# Side-chain changes in a nanobody designed against a RelE/ParE family toxin

The target is a bacterial RelE/ParE family toxin from a type II toxin-antitoxin system. The site combines a helical face near its C-terminus with neighboring strands and loops, and the binder is a 112-residue nanobody.

Target sequence: MPRMGWSVKFLNDAVRKEFKDLPKDIAARFQQIFRLVEEEGPTAVSMPNARHIKNDIWEFRAKGKDGIARGLFVSMRGENYVVLRFFVKKTQQTPPQEIRLAEKRLLEVFNA

Starting nanobody: EVQLVESGGGLVQAGGSLRLSCVASGITFGNGFTAWYRQPPGNERDWVATIGGDLTAYADSVKGRFTVSRDNAKNTLYLQMNSLEPEDTATYYCWDLRRQIWGQGTLVTVSS

Predicted complex (target, then binder):
């Protein structure tokens, strides 16, 4: 049975805009991942859908026909997942600057 | 197994200073995101300050007066509180993002 209380949320309007600006096929794949996380919880928070990056930062992983994208997020008790940044990847490794931006945005979580 | 223990609270006159400590056991702070909150008598917990890696952030009400720091060799989070005001009276808690655990708190009373 699905667990009640799991959620995927976007930190703020900037993250919502980043999501809206993704290619449609990539956005659809993220939505499938988010539904799976909301239905199955921590079980869905693993490869290939997600992986740990650095300290508290994780990434959701989506692939489309012409590229790949990442959604950097933090997990709150394995129940609330807050997306901090969406971006389209040109290489296999997540750029250090994207991780740094997500860390700075993570500070906003504490004042919520 | 995992515990956060705050100490250093007490009674202090307005304008005074106090240094709070939060010692972690069963978990290593490292470069993770940890924070201080406070709960004034009869009120909700309010965010005070956050440290993660080399990033810090402060609530507007404490900027310039409070400093958060961490000593990883002692696995200890600190809050240096200067220019204390009666409005700073509260129980102060440390909180760890990754494990989402609270300490038991340490009471700070600022008399006029």
């Amino acid at each position: 049975m699905p667990r009640m209380g799991w959620s995927v949320k976007f930190l703020n309007d900037a993250v919502r805009k980043e999501f809206k600006d993704l290619p449609k096929d990539i956005a659809a794949r993220f939505q499938q991942i988010f539904r799976l996380v909301e239905e199955e919880g921590p079980t869905a928070v693993s490869m290939p859908n997600a992986r740990h990056i650095k300290n508290d930062i994780w990434e959701f992983r989506a692939k489309g026909k012409d590229g790949i994208a990442r959604g950097l997020f933090v997990s709150m008790r394995g129940e609330n997942y807050v997306v901090l940044r969406f971006f389209v990847k040109k290489t296999q490794q997540t750029p250090p600057q994207e991780i740094r931006l997500a860390e700075k945005r993570l500070l906003e979580v504490f004042n919520a | 197994e995992v515990q956060l223990v705050e100490s250093g609270g007490g009674l202090v006159q307005a304008g005074g200073s106090l240094r709070l400590s939060c010692v972690a056991s069963g978990i290593t702070f490292g470069n993770g995101f940890t924070a201080w909150y406070r709960q004034p008598p009869g009120n909700e917990r309010d965010w005070v300050a956050t440290i993660g890696g080399d990033l810090t952030a402060y609530a507007d009400s404490v900027k310039g007066r409070f400093t958060v720091s961490r000593d990883n060799a002692k696995n200890t989070l600190y809050l240096q509180m200067n220019s204390l005001e009666p409005e700073d009276t509260a129980t102060y808690y440390c909180w760890d993002l990754r494990r989402q655990i609270w300490g038991q708190g340490t009471l700070v009373t600022v008399s006029s």

Residues are numbered sequentially along each chain, not by an antibody scheme. All structures and binding outcomes here come from computation rather than measurement.

The target's helical face presents hydrophobic Leu106, Leu107 and Phe110 next to charged Arg100 and Glu103, with the Asn55–Asp56 loop and Met76 nearby. In the starting model, target Phe110 is surrounded by binder Phe33, Ala35, Trp47, Thr50, Trp95 and Leu97. Each trial is compared with the parent sequence, the best design up to that point.

## Trial 1: F33Y/T34H

In CDR1, binder Phe33 packs against target Glu103, Leu106, Leu107 and Phe110, and its backbone hydrogen-bonds to target Asp56. Binder Thr34 makes no stable contact. With both replaced, predicted affinity rises, and the variant becomes the parent sequence.

Tyr33 hydrogen-bonds to target Glu103 and lies against Asn55, Asp56, Ile57 and Leu106, while His34 only grazes target Phe110. Binder Asp54 loses its salt bridge to target Arg100 and now sits near the like-charged Glu103, bonding to it through the backbone. Tyrosine plausibly suits this partly polar pocket, although the trial does not separate the two changes.

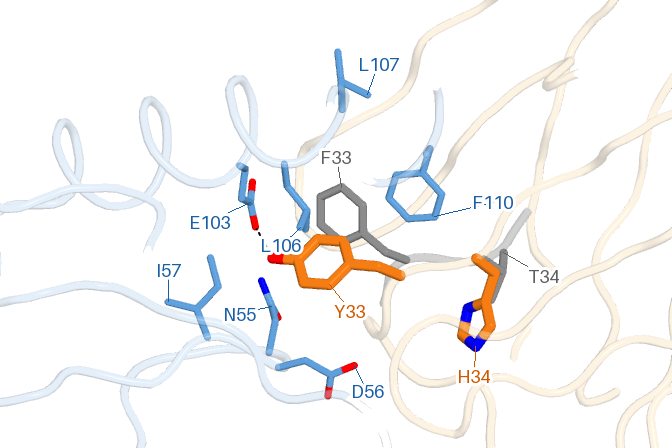
F33Y/T34H, with old side chains in gray, new ones in orange and target residues, including Asp56, Glu103 and Phe110, in blue. In every panel, a dashed line is a polar contact in that particular model; only those that persist from model to model count as bonds in the text.

## Trial 2: G52S/L55K

In CDR2, binder Gly52 brushes target Glu103, and binder Leu55 rests on target Leu107. Computed binding goes down sharply with the pair of changes, and no reliable pose emerges. Lysine may be a poor partner for the target leucine, or serine may crowd the CDR2 turn.

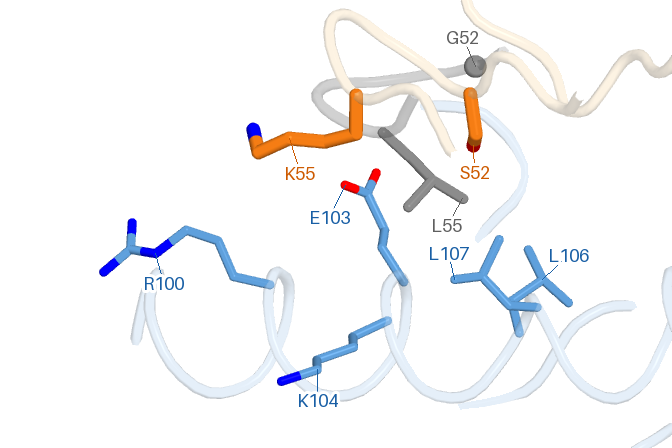
G52S/L55K laid onto the parent's pose, near target Glu103, Lys104 and Leu107.

## Trial 3: H34Y

Binder His34 has only marginal contact with target Phe110. Tyrosine in its place underperforms in silico. The new ring makes no lasting contact with the target, and so small a difference at the interface leaves the result unexplained.

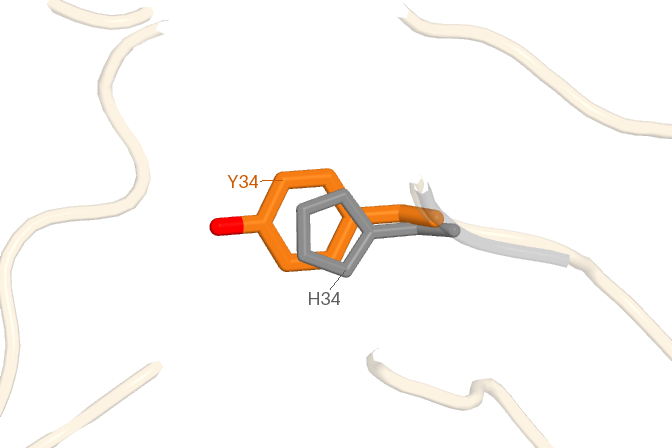
H34Y, with no target residue close enough to be drawn.

## Trial 4: D54Y

Binder Asp54 in CDR2 forms a backbone hydrogen bond to target Glu103, which leaves two negative charges close together. The change is predicted to be advantageous and is carried forward in the parent sequence.

Tyr54 keeps the backbone bond, adds a hydrogen bond to target Lys54 and packs against target Ile99, Arg100 and Glu103. Binder Asn31 also gains a main-chain hydrogen bond with target Asp56. The gain probably combines relief of charge repulsion with a broad ring covering the helix surface.

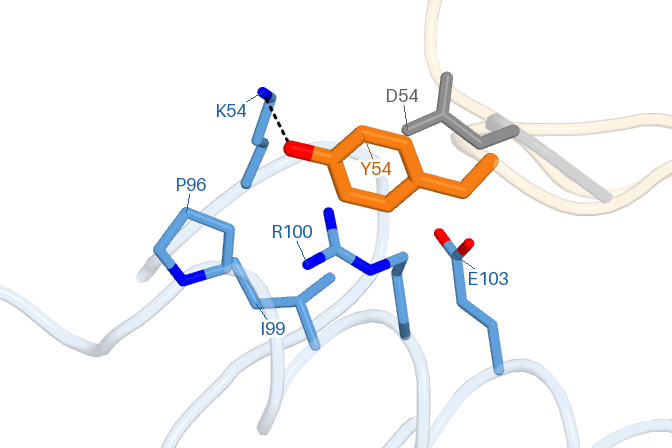
D54Y beside target Lys54, Ile99, Arg100 and Glu103.

## Trial 5: Y33N

In the current parent, binder Tyr33 contacts target Asn55, Asp56, Ile57, Leu106 and Phe110 and hydrogen-bonds to Glu103. The predicted effect of asparagine is strongly negative.

Asn33 hydrogen-bonds to target Asp56 and touches Phe110 but gives up the other contacts, and binder Asn31 loses its hold on the target loop. A short polar side chain seems unable to span the gap between loop and helix.

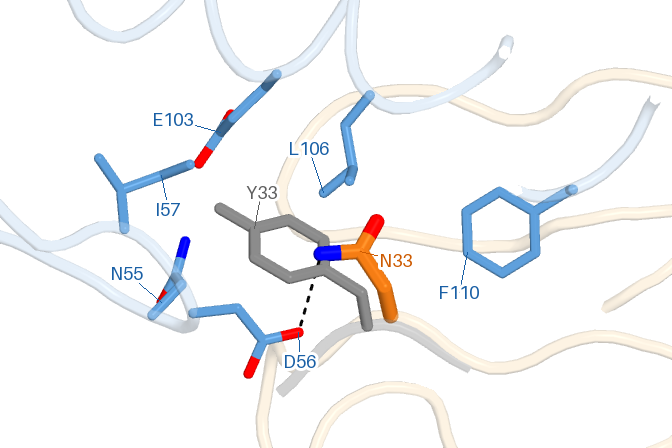
Y33N among target Asp56, Ile57, Glu103 and Phe110.

## Trial 6: G32P

Binder Gly32 in CDR1 lightly touches target Asp56. Predicted affinity falls with proline. The contact remains faint, while binder Asn31 loses its main-chain bond to target Asp56 and binder Tyr33 leaves target Phe110. Proline's restricted backbone may disturb the placement of both neighbors.

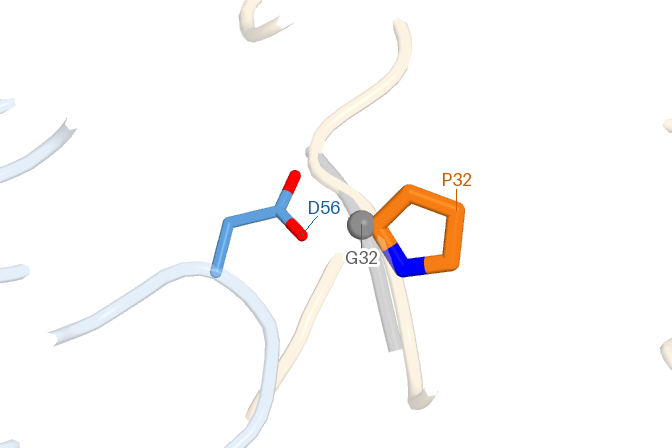
G32P next to target Asp56.

## Trial 7: L97I/R98F

In CDR3, binder Leu97 packs against target Met76, Leu106 and Phe110. Binder Arg98 forms a salt bridge with target Asp56 and a main-chain hydrogen bond with target Arg77. Replacing both is predicted to be severely damaging, and the complex cannot be modelled with confidence. Phenylalanine cannot form the salt bridge, and β-branched isoleucine may fit the hydrophobic patch less well; either could contribute.

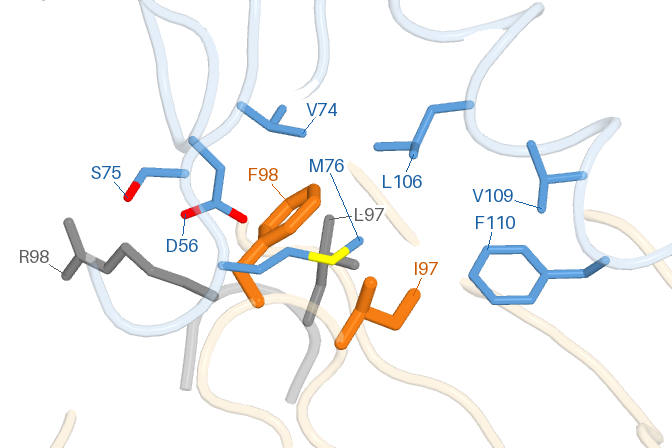
L97I/R98F near target Asp56, Met76, Leu106 and Phe110.

## Trial 8: G53L/Y54R

Binder Gly53 skims target Asn55 and Glu103. Binder Tyr54 covers target Ile99, Arg100 and Glu103 and hydrogen-bonds to target Lys54. The double variant underperforms by a wide margin in silico, with no dependable pose. Arginine would bring positive charge toward target Lys54 and Arg100, and leucine may not fit in glycine's space, but their effects are not separated.

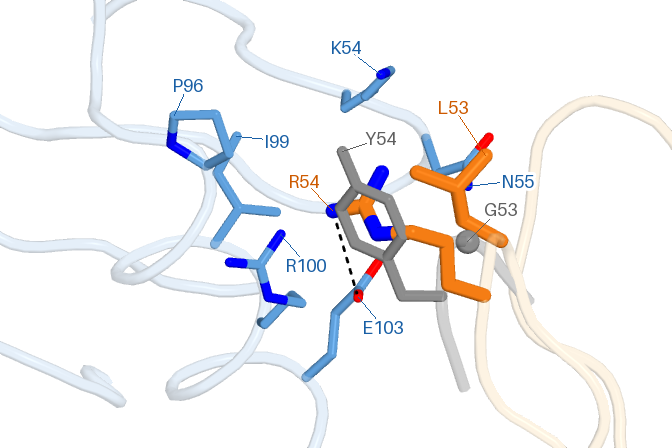
G53L/Y54R near target Lys54, Asn55, Arg100 and Glu103.

## Trial 9: Y33G

Binder Tyr33 links the target's Asn55–Ile57 segment to Glu103, Leu106 and Phe110 on the helix. With glycine, predicted affinity falls steeply and the binding mode becomes uncertain. Removing the side chain presumably leaves a central cavity and loosens CDR1.

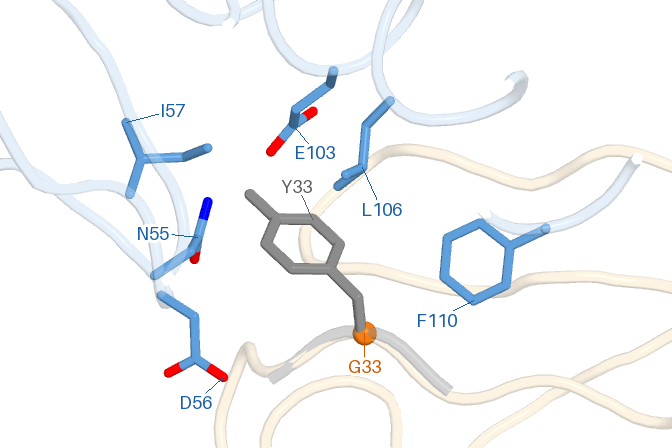
Y33G laid onto the parent's pose, facing target Asp56, Glu103, Leu106 and Phe110.

## Trial 10: Y33H/T50H

This trial changes binder Tyr33, the hydrogen-bond partner of target Glu103, together with binder Thr50 in CDR2, which touches target Leu107 and Phe110. The predicted effect is strongly negative, and no trustworthy pose results. Histidine has less reach than tyrosine and more bulk than threonine, so one position may be underfilled, the other crowded, or both.

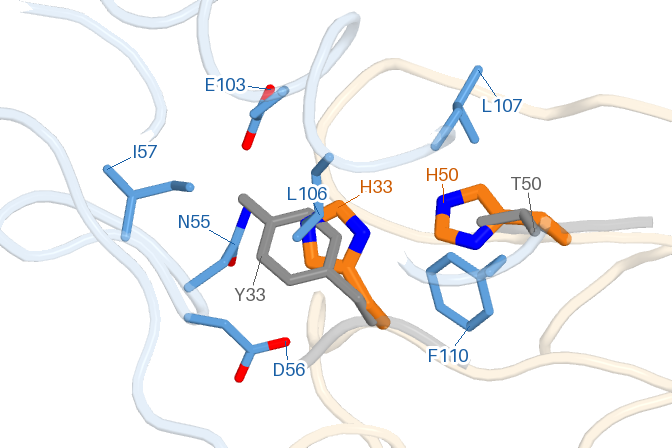
Y33H/T50H near target Glu103, Leu107 and Phe110.

## Trial 11: G52L/L55E

Binder Gly52 lies just within reach of target Glu103. Binder Leu55 now packs against target Glu103 and Leu107 and bonds to Glu103 through its backbone. Computed binding goes down greatly, leaving the pose unresolved. Glutamate could repel target Glu103, and leucine could crowd the turn. As in trial 2, the added side chain at 52 cannot be judged apart from the charge at 55.

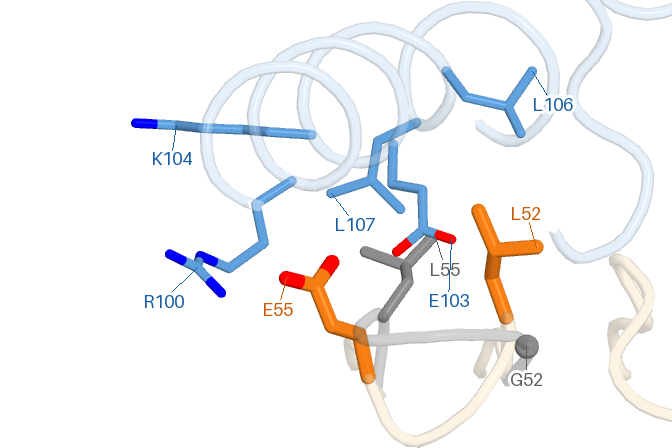
G52L/L55E laid onto the parent's pose, near target Glu103 and Leu107.

## Trial 12: A35F

Binder Ala35, at the end of CDR1, touches target Phe110 with its methyl group. Phenylalanine here is predicted to be highly damaging and yields no convincing complex. The larger side chain probably fills the space that the target's own ring needs.

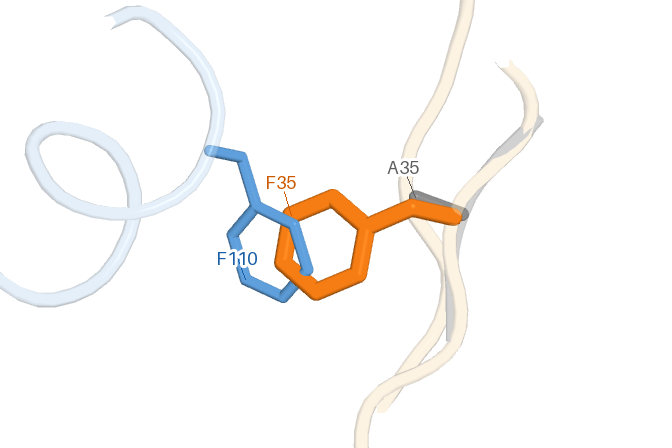
A35F laid onto the parent's pose, with target Phe110.

## Trial 13: Y33M

The side chain of binder Tyr33 both packs between the target's loop and helix and hydrogen-bonds to target Glu103. Methionine underperforms heavily in silico.

Met33 still packs against target Glu103, Leu106 and Phe110, but meets the loop only through a backbone bond to Asp56. The binder's Asn31 main-chain bond and Arg98 salt bridge to target Asp56 both disappear, despite a few new contacts elsewhere. Flexible hydrophobic bulk apparently cannot replace a rigid ring with a polar tip.

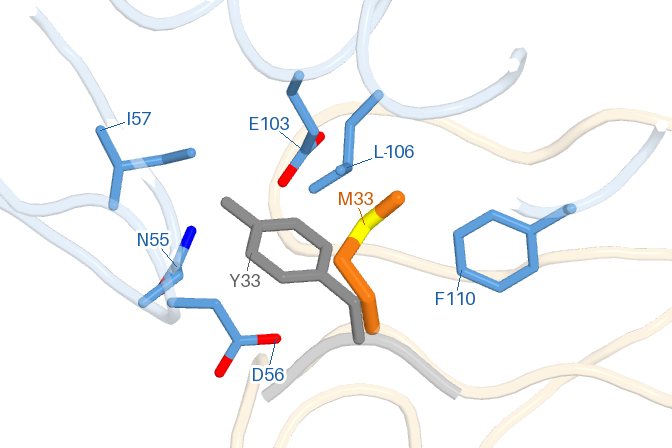
Y33M among target Asp56, Glu103, Leu106 and Phe110.

## Trial 14: R98V

Binder Arg98 pairs with target Asp56 and makes a main-chain bond with target Arg77. Valine causes a large fall in predicted affinity.

Val98 touches target Met76 and Asn80 instead, and both polar interactions are lost. Binder Asn31 and Tyr33 also shed contacts with the target loop, suggesting that the salt bridge helps hold this whole edge of the interface together.

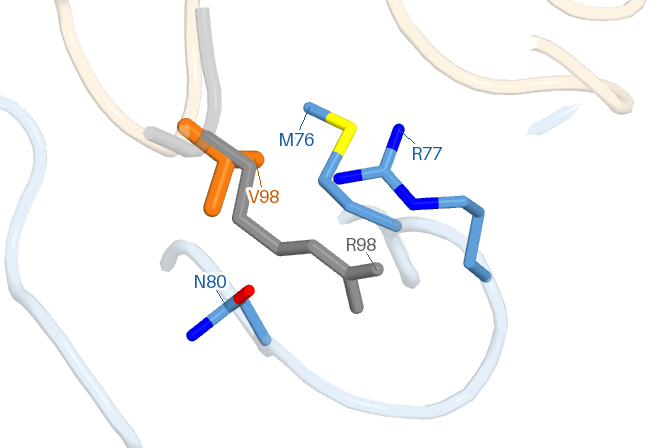
R98V with the parent binder laid onto the new pose, near target Met76, Arg77 and Asn80.

## Trial 15: Y54V

Binder Tyr54 lies across target Ile99, Arg100 and Glu103 and hydrogen-bonds to target Lys54. Computed binding goes down markedly with valine.

Val54 makes no persistent target contact, and the bonds from binder Asn31 and Arg98 to target Asp56 are lost. Since valine is also uncharged, tyrosine's advantage over aspartate likely involves its reach and packing as well as charge removal.

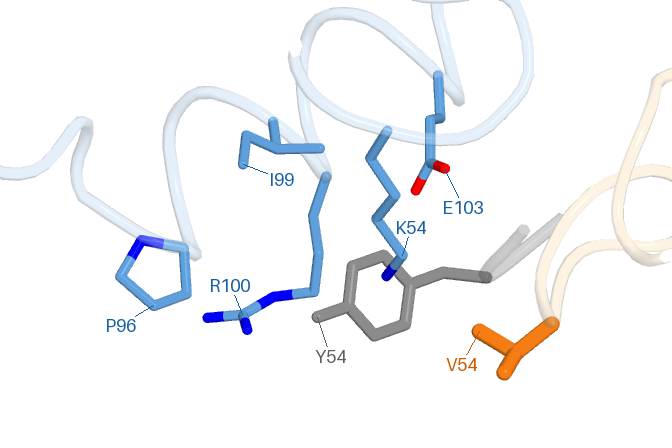
Y54V near target Lys54, Ile99, Arg100 and Glu103.

## Trial 16: Y33F

Binder Tyr33 hydrogen-bonds to target Glu103 while packing against both loop and helix. The predicted effect of restoring the original phenylalanine is negative, though milder than that of asparagine, glycine or methionine.

Phe33 retains packing on target Glu103, Leu106 and Phe110 and makes a backbone bond to Asp56, but no longer hydrogen-bonds to Glu103 or touches Asn55 and Ile57. Binder Asn31 and Tyr54 each lose a hydrogen bond too. Because only the hydroxyl differs, the comparison suggests that it adds to what the ring provides.

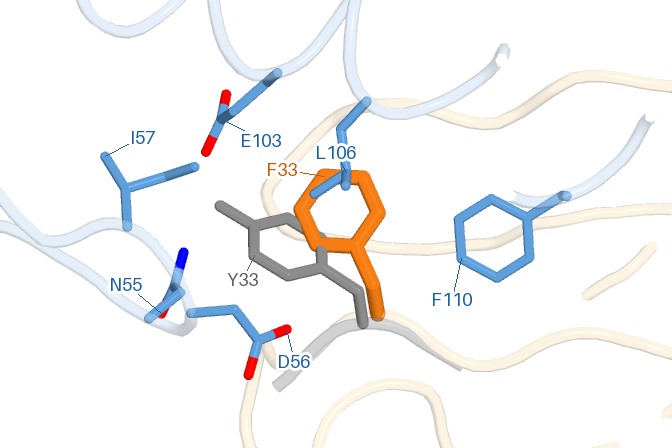
Y33F among target Asn55, Ile57, Glu103 and Leu106.

## Trial 17: L97Q

Binder Leu97 sits in the patch formed by target Met76, Leu106 and Phe110. With glutamine, predicted affinity falls drastically and no pose is well supported. Burying an amide among these nonpolar side chains would probably leave it without hydrogen-bond partners.

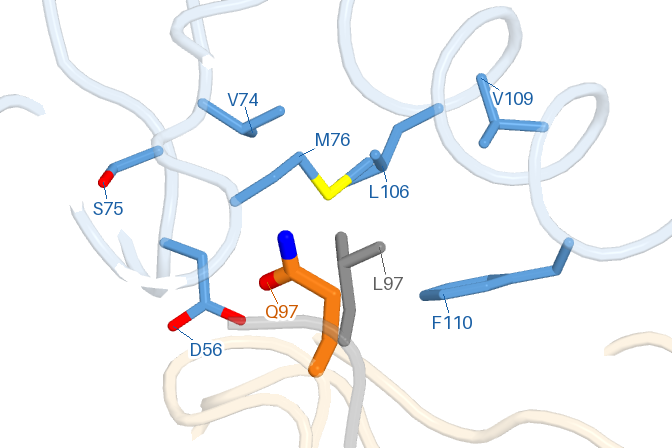
L97Q facing target Met76, Leu106 and Phe110.

## Trial 18: G32K

Binder Gly32 makes only glancing contact with target Asp56. The lysine variant underperforms in silico.

Lys32 packs against target Asp56 without forming a salt bridge, and binder Tyr33 gains a backbone bond to that residue. As with proline, however, binder Asn31 loses its main-chain bond and binder Tyr33 leaves target Phe110; binder Leu97 also leaves target Met76. The same losses with two dissimilar residues suggest that this CDR1 conformation favors glycine.

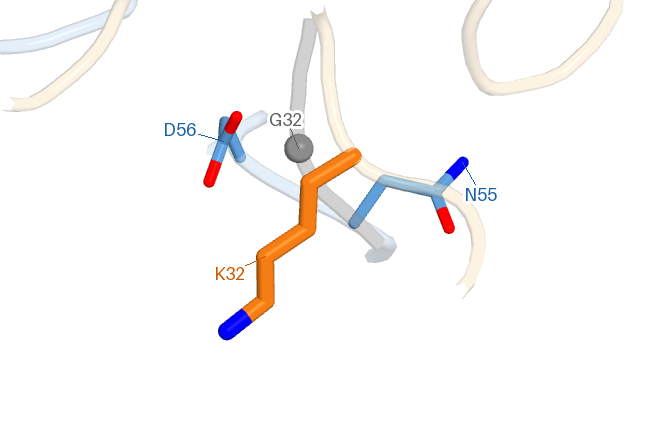
G32K beside target Asn55 and Asp56.

## The resulting design

The best design is that of trial 4, carrying F33Y/T34H/D54Y. Its predicted binding is far stronger than that of the starting nanobody, and its interface is modelled with confidence.

Final sequence: EVQLVESGGGLVQAGGSLRLSCVASGITFGNGYHAWYRQPPGNERDWVATIGGYLTAYADSVKGRFTVSRDNAKNTLYLQMNSLEPEDTATYYCWDLRRQIWGQGTLVTVSS

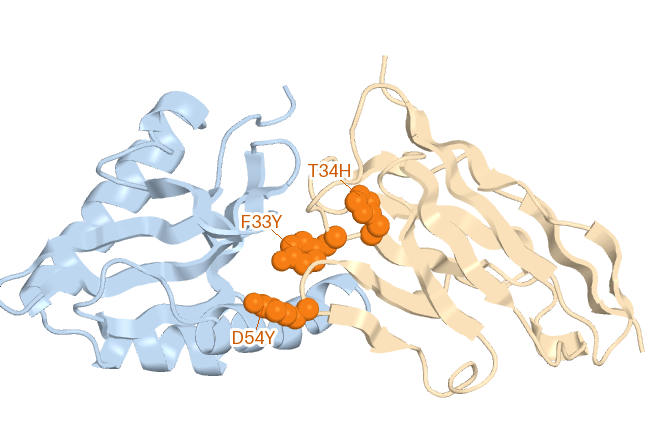
The final complex, with the target in pale blue, the binder in pale orange and side chains that differ from the start as orange spheres.

## What this target wants from a binder

The predictions favor tyrosine at binder positions 33 and 54, where a ring can pack while the residue also hydrogen-bonds. Tyr33 bridges the target's loop and helix and engages Glu103; Tyr54 covers target Ile99 and Arg100 and reaches target Lys54. They also favor a pocket for target Phe110, with small Ala35 and hydrophobic Leu97 in the binder. Binder Tyr37, Trp47 and Trp95 contact this residue as well but were not varied. Target Asp56 is best served in the models by the positive charge of binder Arg98 and the backbone of binder Asn31, with glycine at 32.

On the binder, the predictions disfavor bulk at 35, a polar side chain at 97, valine at 98, aspartate or valine at 54, and nonaromatic residues at 33. Histidine fares better than tyrosine at 34, for unclear reasons. Keeping Thr50, Gly52, Gly53 and Leu55 is the cautious choice, although each was changed only alongside another residue.